Substitutions in an antibody Fv against a TetR family regulator

The target, a TetR family transcriptional regulator from Mycolicibacterium porcinum: MPALGVVEPLPPTLRTAMHGWIGFLDEMMIDRITHRDVDVDILVELAATALATALRTAAALDTSITYPSEAVEALESIASA

The starting Fv: VH: QVQLQQSDAELVKPGASVKISCKASGYSSIIDLMHWAKQKPEQGLEWIGYILSNFQFVKYNEKFKGKATLTADKSSSTAYMQLNSLTSEDSAVYFCKRDIPHHWGQGTTLTVSS VL: DIQMTQSPASLSVSVGETVTITCRASENIHGLLAWYQQKQGKSPQLLVYAADNLADGVPSRFSGSGSGTQYSLKINSLQSEDFGSYYCQHHSLRSSTFGGGTRLEIK

The two are predicted to dock like this:
Amino acid sequence: MPALGVVEPLPPTLRTAMHGWIGFLDEMMIDRITHRDVDVDILVELAATALATALRTAAALDTSITYPSEAVEALESIASA
Amino acid sequence: QVQLQQSDAELVKPGASVKISCKASGYSSIIDLMHWAKQKPEQGLEWIGYILSNFQFVKYNEKFKGKATLTADKSSSTAYMQLNSLTSEDSAVYFCKRDIPHHWGQGTTLTVSS
Amino acid sequence: DIQMTQSPASLSVSVGETVTITCRASENIHGLLAWYQQKQGKSPQLLVYAADNLADGVPSRFSGSGSGTQYSLKINSLQSEDFGSYYCQHHSLRSSTFGGGTRLEIK
């Protein structure tokens, strides 16, 4: 199955969103190492919410981006949780 | 218990392809990441890549682009790694690993006949 | 890619001794480093994450330390069950690199 339902190269807005999200996670991990005061459960929720927002926003800004039904279901589960 | 159960050892001929499975049970988050690693006898571990299984997003170690293909089937909670154009350099034990909770599969030994 | 240089490659020691294994990164990895123990024929097991955090169930005789480019795993009062191989790993979602490993043999 293709990654994120697209063939490379990824549309630029989606590529940038995923690159940013990967960086966001690395920086949250570094911040946690430094301060040690945020529970893993909260970090997981921050990560999932940031991803969902990035993906929804990318598709809103670039109508050429479509996601397979599995990814749409995952995005919807974050909103309903 | 959280477990990662990998498919059985494989003996294959050069030039063939193989698909190794890693079935997860227990807890899973929406941002579940499944990593894969290679270990040759008397050599260290090499990171192959990971899949963000709920979104089918894959990141590869550059060395393994074109060699490995990572996929996941959400309905069966199973991740897969396909290895193509096998040579004796691909003979190794292959592991899947999850970060949260931290757990390694038991390993799958691949032997490519010379 | 970040290079991880692990030393020593092997070490023979007696039960009760203290050992230190080191990993040097080619650039600052900001504490994104894990340590693993691997018994022969088994999968790796997490000992330390985030440079100095012991994983659940790991005996307190194990400790991790370091920052920047230099990291260490220390094993105090070595026990017979501690023999095996040890690996460090720089673990980042951009890329990941394992150290070359240290084989710890108990006399």

Binder residues are marked VH or VL and numbered sequentially along each chain; unmarked residues are the target's. Initially, VH covers a hydrophobic helical surface including Met18, Trp21, Ile22, Leu51 and Ile78, while VL meets Leu25, Asp26, Ile30, Ile33 and Arg36. All structures and binding effects are computed, and none has been tested experimentally. The starting Fv is the first working design.

1. Q: Does changing VH phenylalanine 57 to leucine, VL glycine 31 to glutamine and VL leucine 93 to asparagine damage predicted binding? A: It does, severely. No reliable pose emerges. VH Phe57 normally covers Met18 and Ile22, and VL Leu93 covers Leu25, so lost hydrophobic packing is a plausible cause.

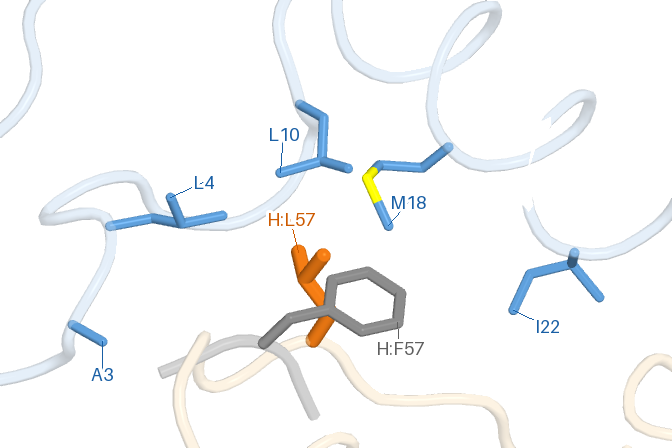
VH phenylalanine 57 to leucine near Met18 and Ile22, with the old side chain gray, the new orange and target residues blue. Here and below, any dashes link polar atoms that lie close in one sampled model; the text counts only contacts that most of the models share.

2. Q: Are VH asparagine 54 to aspartate, VH phenylalanine 57 to tyrosine and VL aspartate 52 to leucine together beneficial, detrimental or neutral? A: Detrimental, by prediction. VH Tyr57 keeps the old contacts and adds Leu10, and VH Asp54 stays peripheral. Losing the VL Asp52 salt bridge to Arg36 may matter most, although VL Asn53 gains a hydrogen bond there.

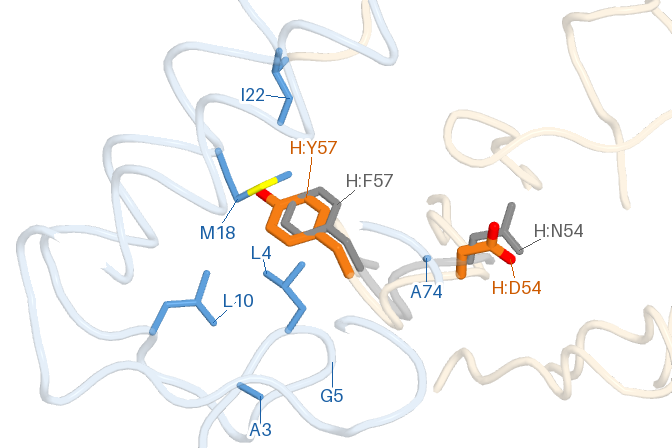
VH phenylalanine 57 to tyrosine and asparagine 54 to aspartate, with Leu10, Met18, Ile22 and Ala74.

3. Q: VH phenylalanine 55 to tyrosine: keep or toss? A: Toss; predicted binding worsens. This CDR-H2 ring still meets Leu51 and Leu55 but loses Ala71, Ala74 and Leu75. A hydroxyl probably suits this nonpolar pocket poorly.

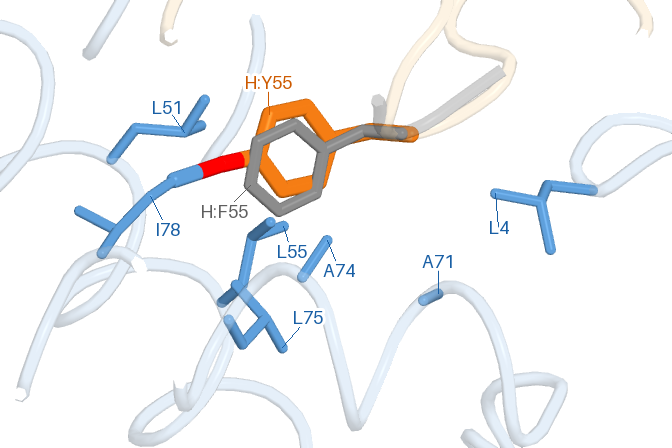
VH phenylalanine 55 to tyrosine beside Leu51, Leu55 and Leu75.

4. Q: Would a design with VH phenylalanine 55 to valine, VL leucine 32 to glycine and VL tyrosine 49 to alanine bind better or worse? A: Far worse, in the model, with no dependable pose. All three side chains shrink, including VH Phe55 in its pocket and VL Leu32 against Ile30 and Ile33, so none can be singled out.

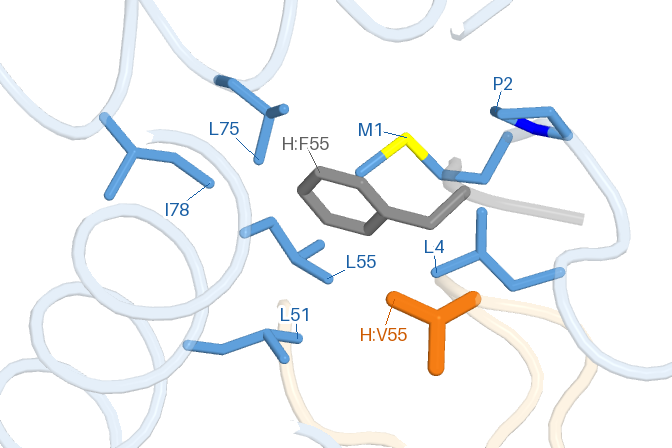
VH phenylalanine 55 to valine near Leu51, Leu55 and Leu75.

5. Q: Do VH isoleucine 31 to leucine, leucine 52 to phenylalanine, asparagine 54 to leucine and glutamine 56 to glycine damage predicted binding? A: They don't; it improves, and this becomes the working design. VH Leu31 trades Val44 for Trp21, VH Phe52 adds Met18 to its Trp21 contact, and VH Leu54 settles against Ala71, while VH Gly56 gives up Ala3. VH Ile30 also gains Leu51, Leu55 and Leu75. Fuller hydrophobic coverage likely explains the joint gain.

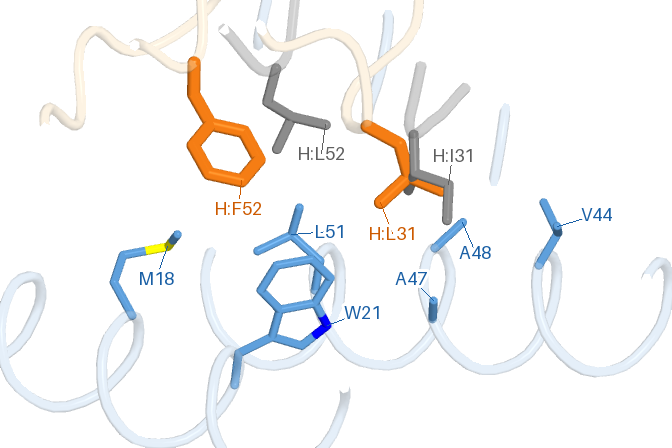
VH isoleucine 31 to leucine and leucine 52 to phenylalanine around Met18, Trp21 and Ala47.

6. Q: Is VH isoleucine 30 to arginine beneficial, detrimental or neutral? A: Strongly detrimental, as modeled. In CDR-H1, the arginine forms a salt bridge with Glu45 and a hydrogen bond to the Ile78 backbone, but abandons Leu51, Ala52, Leu55 and Leu75. The polar gains apparently cannot repay that loss.

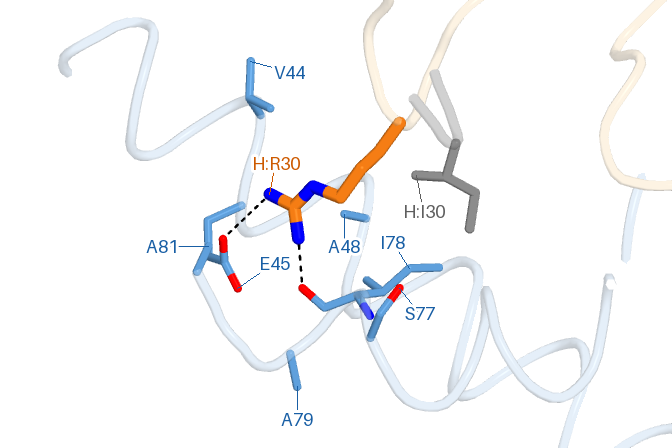
VH isoleucine 30 to arginine near Glu45 and Ile78, with the old binder laid onto the new pose.

7. Q: VL asparagine 53 to glutamate: keep or toss? A: Keep; predicted binding improves, and the working design adopts it. Where asparagine only grazes Arg36, glutamate forms salt bridges with both Arg32 and Arg36. A second negative charge in CDR-L2 seems to complement this basic patch.

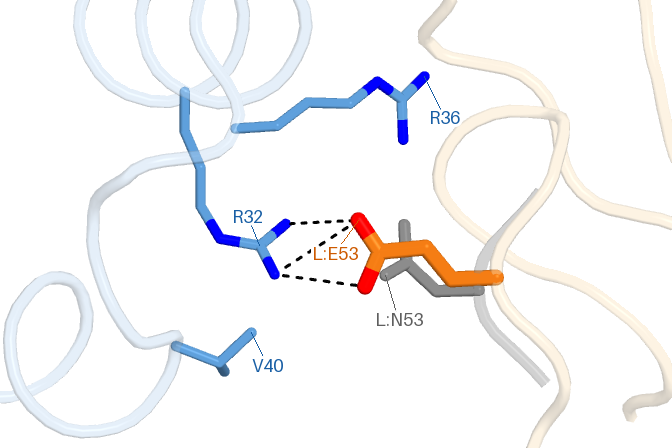
VL asparagine 53 to glutamate beside Arg32 and Arg36.

8. Q: Would VH valine 58 to threonine bind better or worse than the working design? A: Neither; the prediction is about the same, and valine stays. Valine brushes Ala3 and threonine brushes Gly5, so little seems to depend on this edge position.

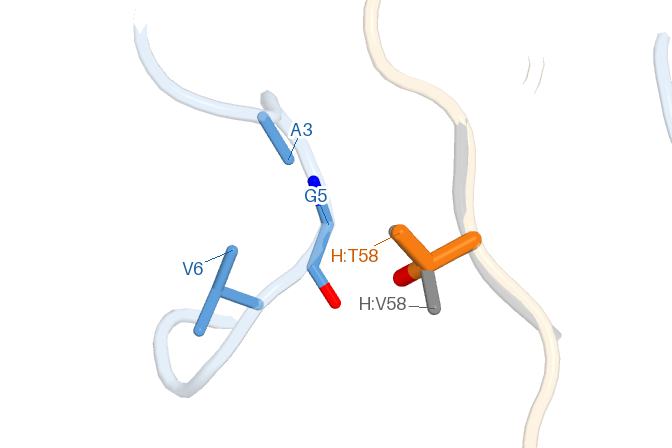
VH valine 58 to threonine near Ala3 and Gly5.

9. Q: Does VH leucine 33 to phenylalanine damage predicted binding? A: It does, so it is dropped. Leucine makes no lasting contact, whereas the ring reaches Trp21, Ile22 and Leu25. However, the pose shifts and VH Ile30 loses Ala48, Leu51 and Leu55. In these surroundings, fitting the ring may cost more than it gains.

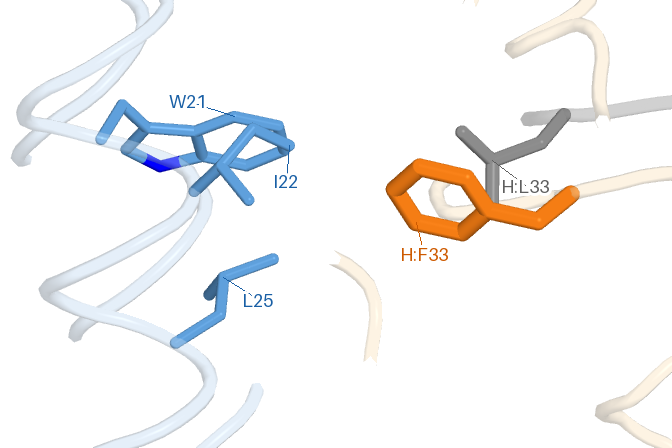
VH leucine 33 to phenylalanine with Trp21, Ile22 and Leu25.

10. Q: How would you label VH isoleucine 30 to methionine, leucine 54 to isoleucine and phenylalanine 57 to leucine, combined with VL leucine 32 to threonine? A: Strongly detrimental, by prediction. The pose moves: VH Met30 leaves the Leu51 pocket, VH Ile54 leaves Ala71, VH Leu57 retains only Ile22, and VL Thr32 exchanges Met29 and Ile30 for Ile33. Thinner packing across both chains probably explains the drop.

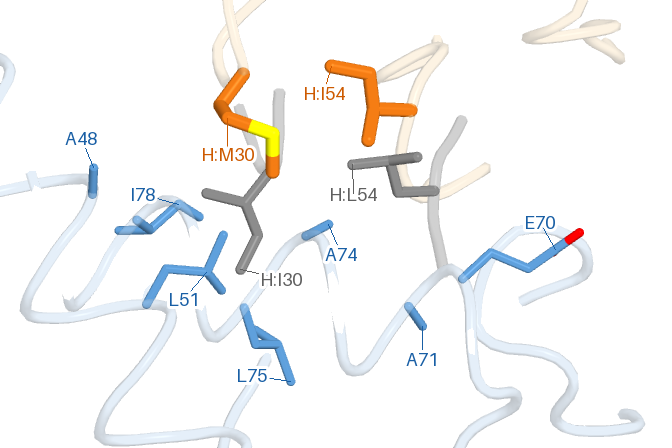
VH isoleucine 30 to methionine and leucine 54 to isoleucine near Leu51, Ala71 and Ile78.

11. Q: VH isoleucine 30 to proline, leucine 54 to phenylalanine, phenylalanine 55 to valine and valine 58 to threonine: keep or toss? A: Either; predicted binding barely changes, and the working design stands. In a shifted pose, VH Pro30 holds only Ile78, VH Val55 trades Leu51 for Leu4, and VH Thr58 remains marginal. VH Phe54 may compensate by covering Leu55, Ala74 and Leu75 and forming backbone hydrogen bonds with Ala3 and Leu4.

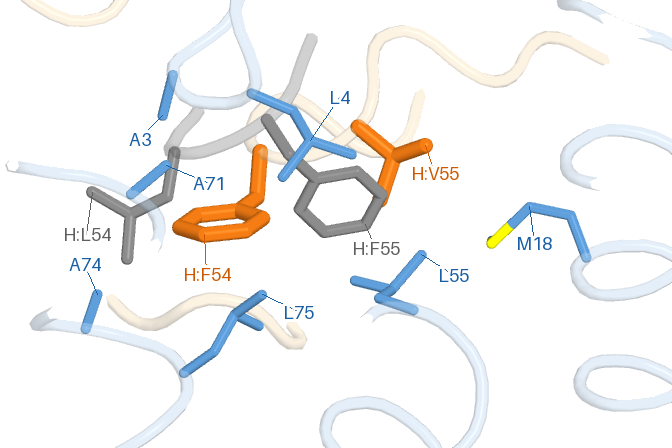
VH phenylalanine 55 to valine and leucine 54 to phenylalanine among Leu4, Met18, Leu55 and Leu75.

12. Q: Would VH leucine 31 to serine, tyrosine 50 to histidine and phenylalanine 52 to histidine, plus VL leucine 93 to tyrosine, bind better or worse? A: Worse than the working design, as modeled. The pose shifts: VH Ser31 loses Ala47 and Ala48, VH His52 swaps Met18 for Leu51, and VH His50 still only skims Ile22. VL Tyr93 gains a backbone hydrogen bond to Asp26 but loses Trp21 and Ile22. More polar side chains likely suit this oily surface poorly.

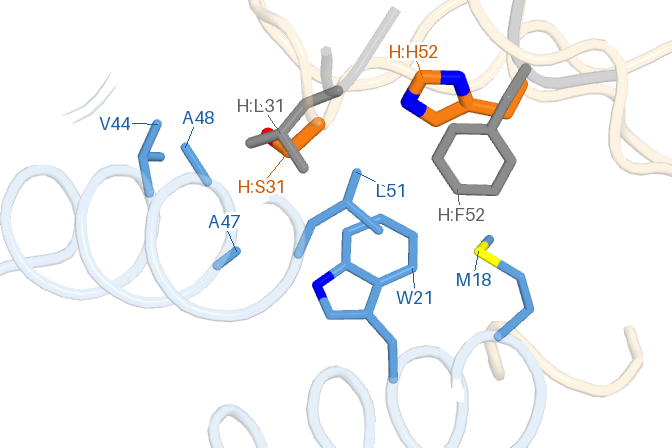
VH leucine 31 to serine and phenylalanine 52 to histidine around Met18, Trp21 and Ala47.

13. Q: Does VH isoleucine 100 to leucine damage predicted binding? A: It doesn't; binding is stable, and isoleucine stays. This CDR-H3 residue goes from grazing Val44 to making no consistent contact, suggesting little is at stake.

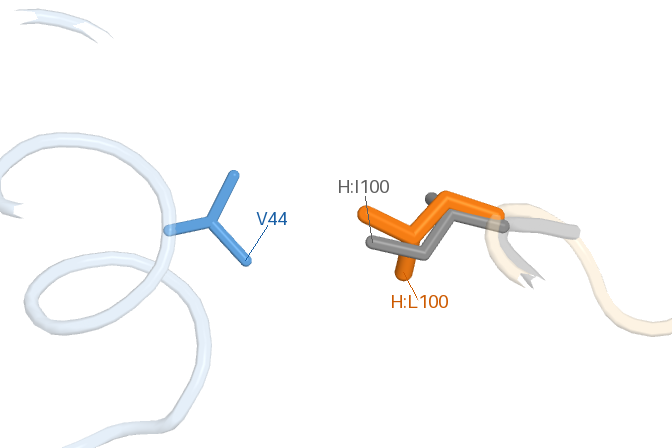
VH isoleucine 100 to leucine near Val44.

14. Q: Are VH leucine 33 to phenylalanine, VH phenylalanine 55 to valine and VL leucine 93 to phenylalanine together beneficial, detrimental or neutral? A: Beneficial, by prediction; this becomes the working design. VH Phe33 again reaches Trp21, Ile22 and Leu25. As the pose shifts, VH Val55 leaves Leu51 and Leu55 for Leu10 and Leu14, and VH Phe52 picks up Leu51. VL Phe93 trades Trp21 for Met29 and makes a backbone hydrogen bond to Asp26. Since VH Phe33 alone is unfavorable, its partners may help accommodate it.

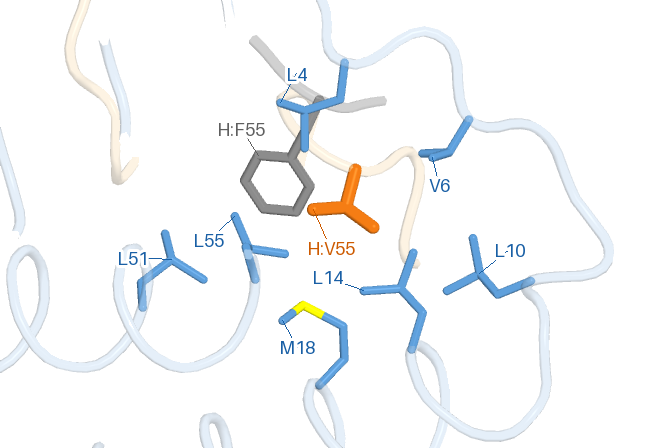
VH phenylalanine 55 to valine among Leu10, Leu14 and Met18.

15. Q: VH leucine 54 to isoleucine, valine 55 to methionine and lysine 59 to arginine, with VL alanine 50 to isoleucine: keep or toss? A: Toss; predicted binding worsens. VH Ile54 adds a backbone hydrogen bond with Leu4, VH Met55 adds Leu4 and Val6, VH Arg59 stays peripheral, and VL Ile50 still meets Ile33. These contacts do not explain the decline.

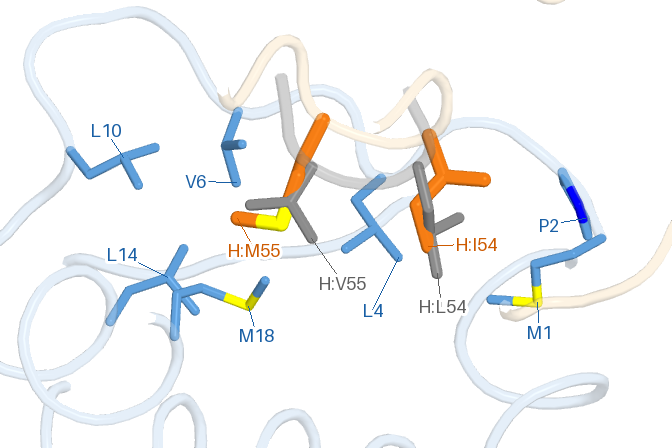
VH valine 55 to methionine and leucine 54 to isoleucine near Met1, Leu4 and Val6.

Design 14 is the best overall, with far better predicted binding than the start and a confidently modeled interface. It carries the substitutions from designs 5, 7 and 14.

Its sequence: VH: QVQLQQSDAELVKPGASVKISCKASGYSSILDFMHWAKQKPEQGLEWIGYIFSLVGFVKYNEKFKGKATLTADKSSSTAYMQLNSLTSEDSAVYFCKRDIPHHWGQGTTLTVSS VL: DIQMTQSPASLSVSVGETVTITCRASENIHGLLAWYQQKQGKSPQLLVYAADELADGVPSRFSGSGSGTQYSLKINSLQSEDFGSYYCQHHSFRSSTFGGGTRLEIK

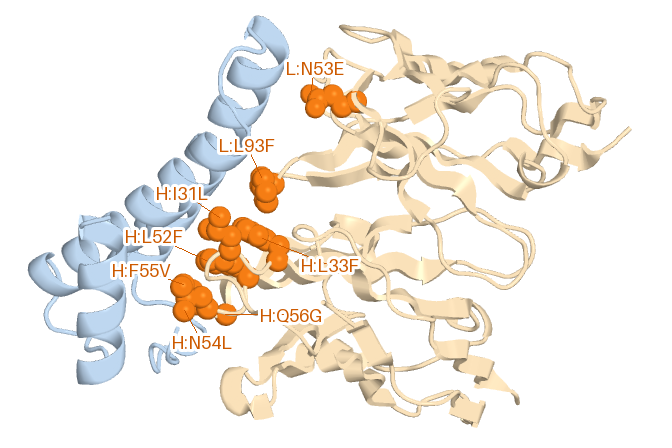
The final complex, with the target pale blue, the binder pale orange and side chains differing from the start as orange spheres.

The predictions favor broad hydrophobic coverage bordered by matched charges. Phenylalanines at VH 33, 52 and 57 and VL 93 cover the helix from Met18 to Met29, though VH Phe33 is favored only alongside VH Val55 and VL Phe93. Aliphatic side chains suit the rest: VH Ile30 and VH Leu31 along Val44 to Leu51, VH Leu54 and VH Val55 toward the N-terminus, and VL Leu32 against Ile30 and Ile33. Acidic residues at VL 52 and 53 meet Arg32 and Arg36, while VL Ser92 and VL Arg94 engage Asp26.

The predictions disfavor arginine at VH 30 and tyrosine at VH 55. Less certainly, because these changes come in groups, they disfavor shrinking VH 57 or VL 32, making VH 31 or 52 polar, and removing the charge at VL 52. Extra contacts alone do not ensure better predicted binding.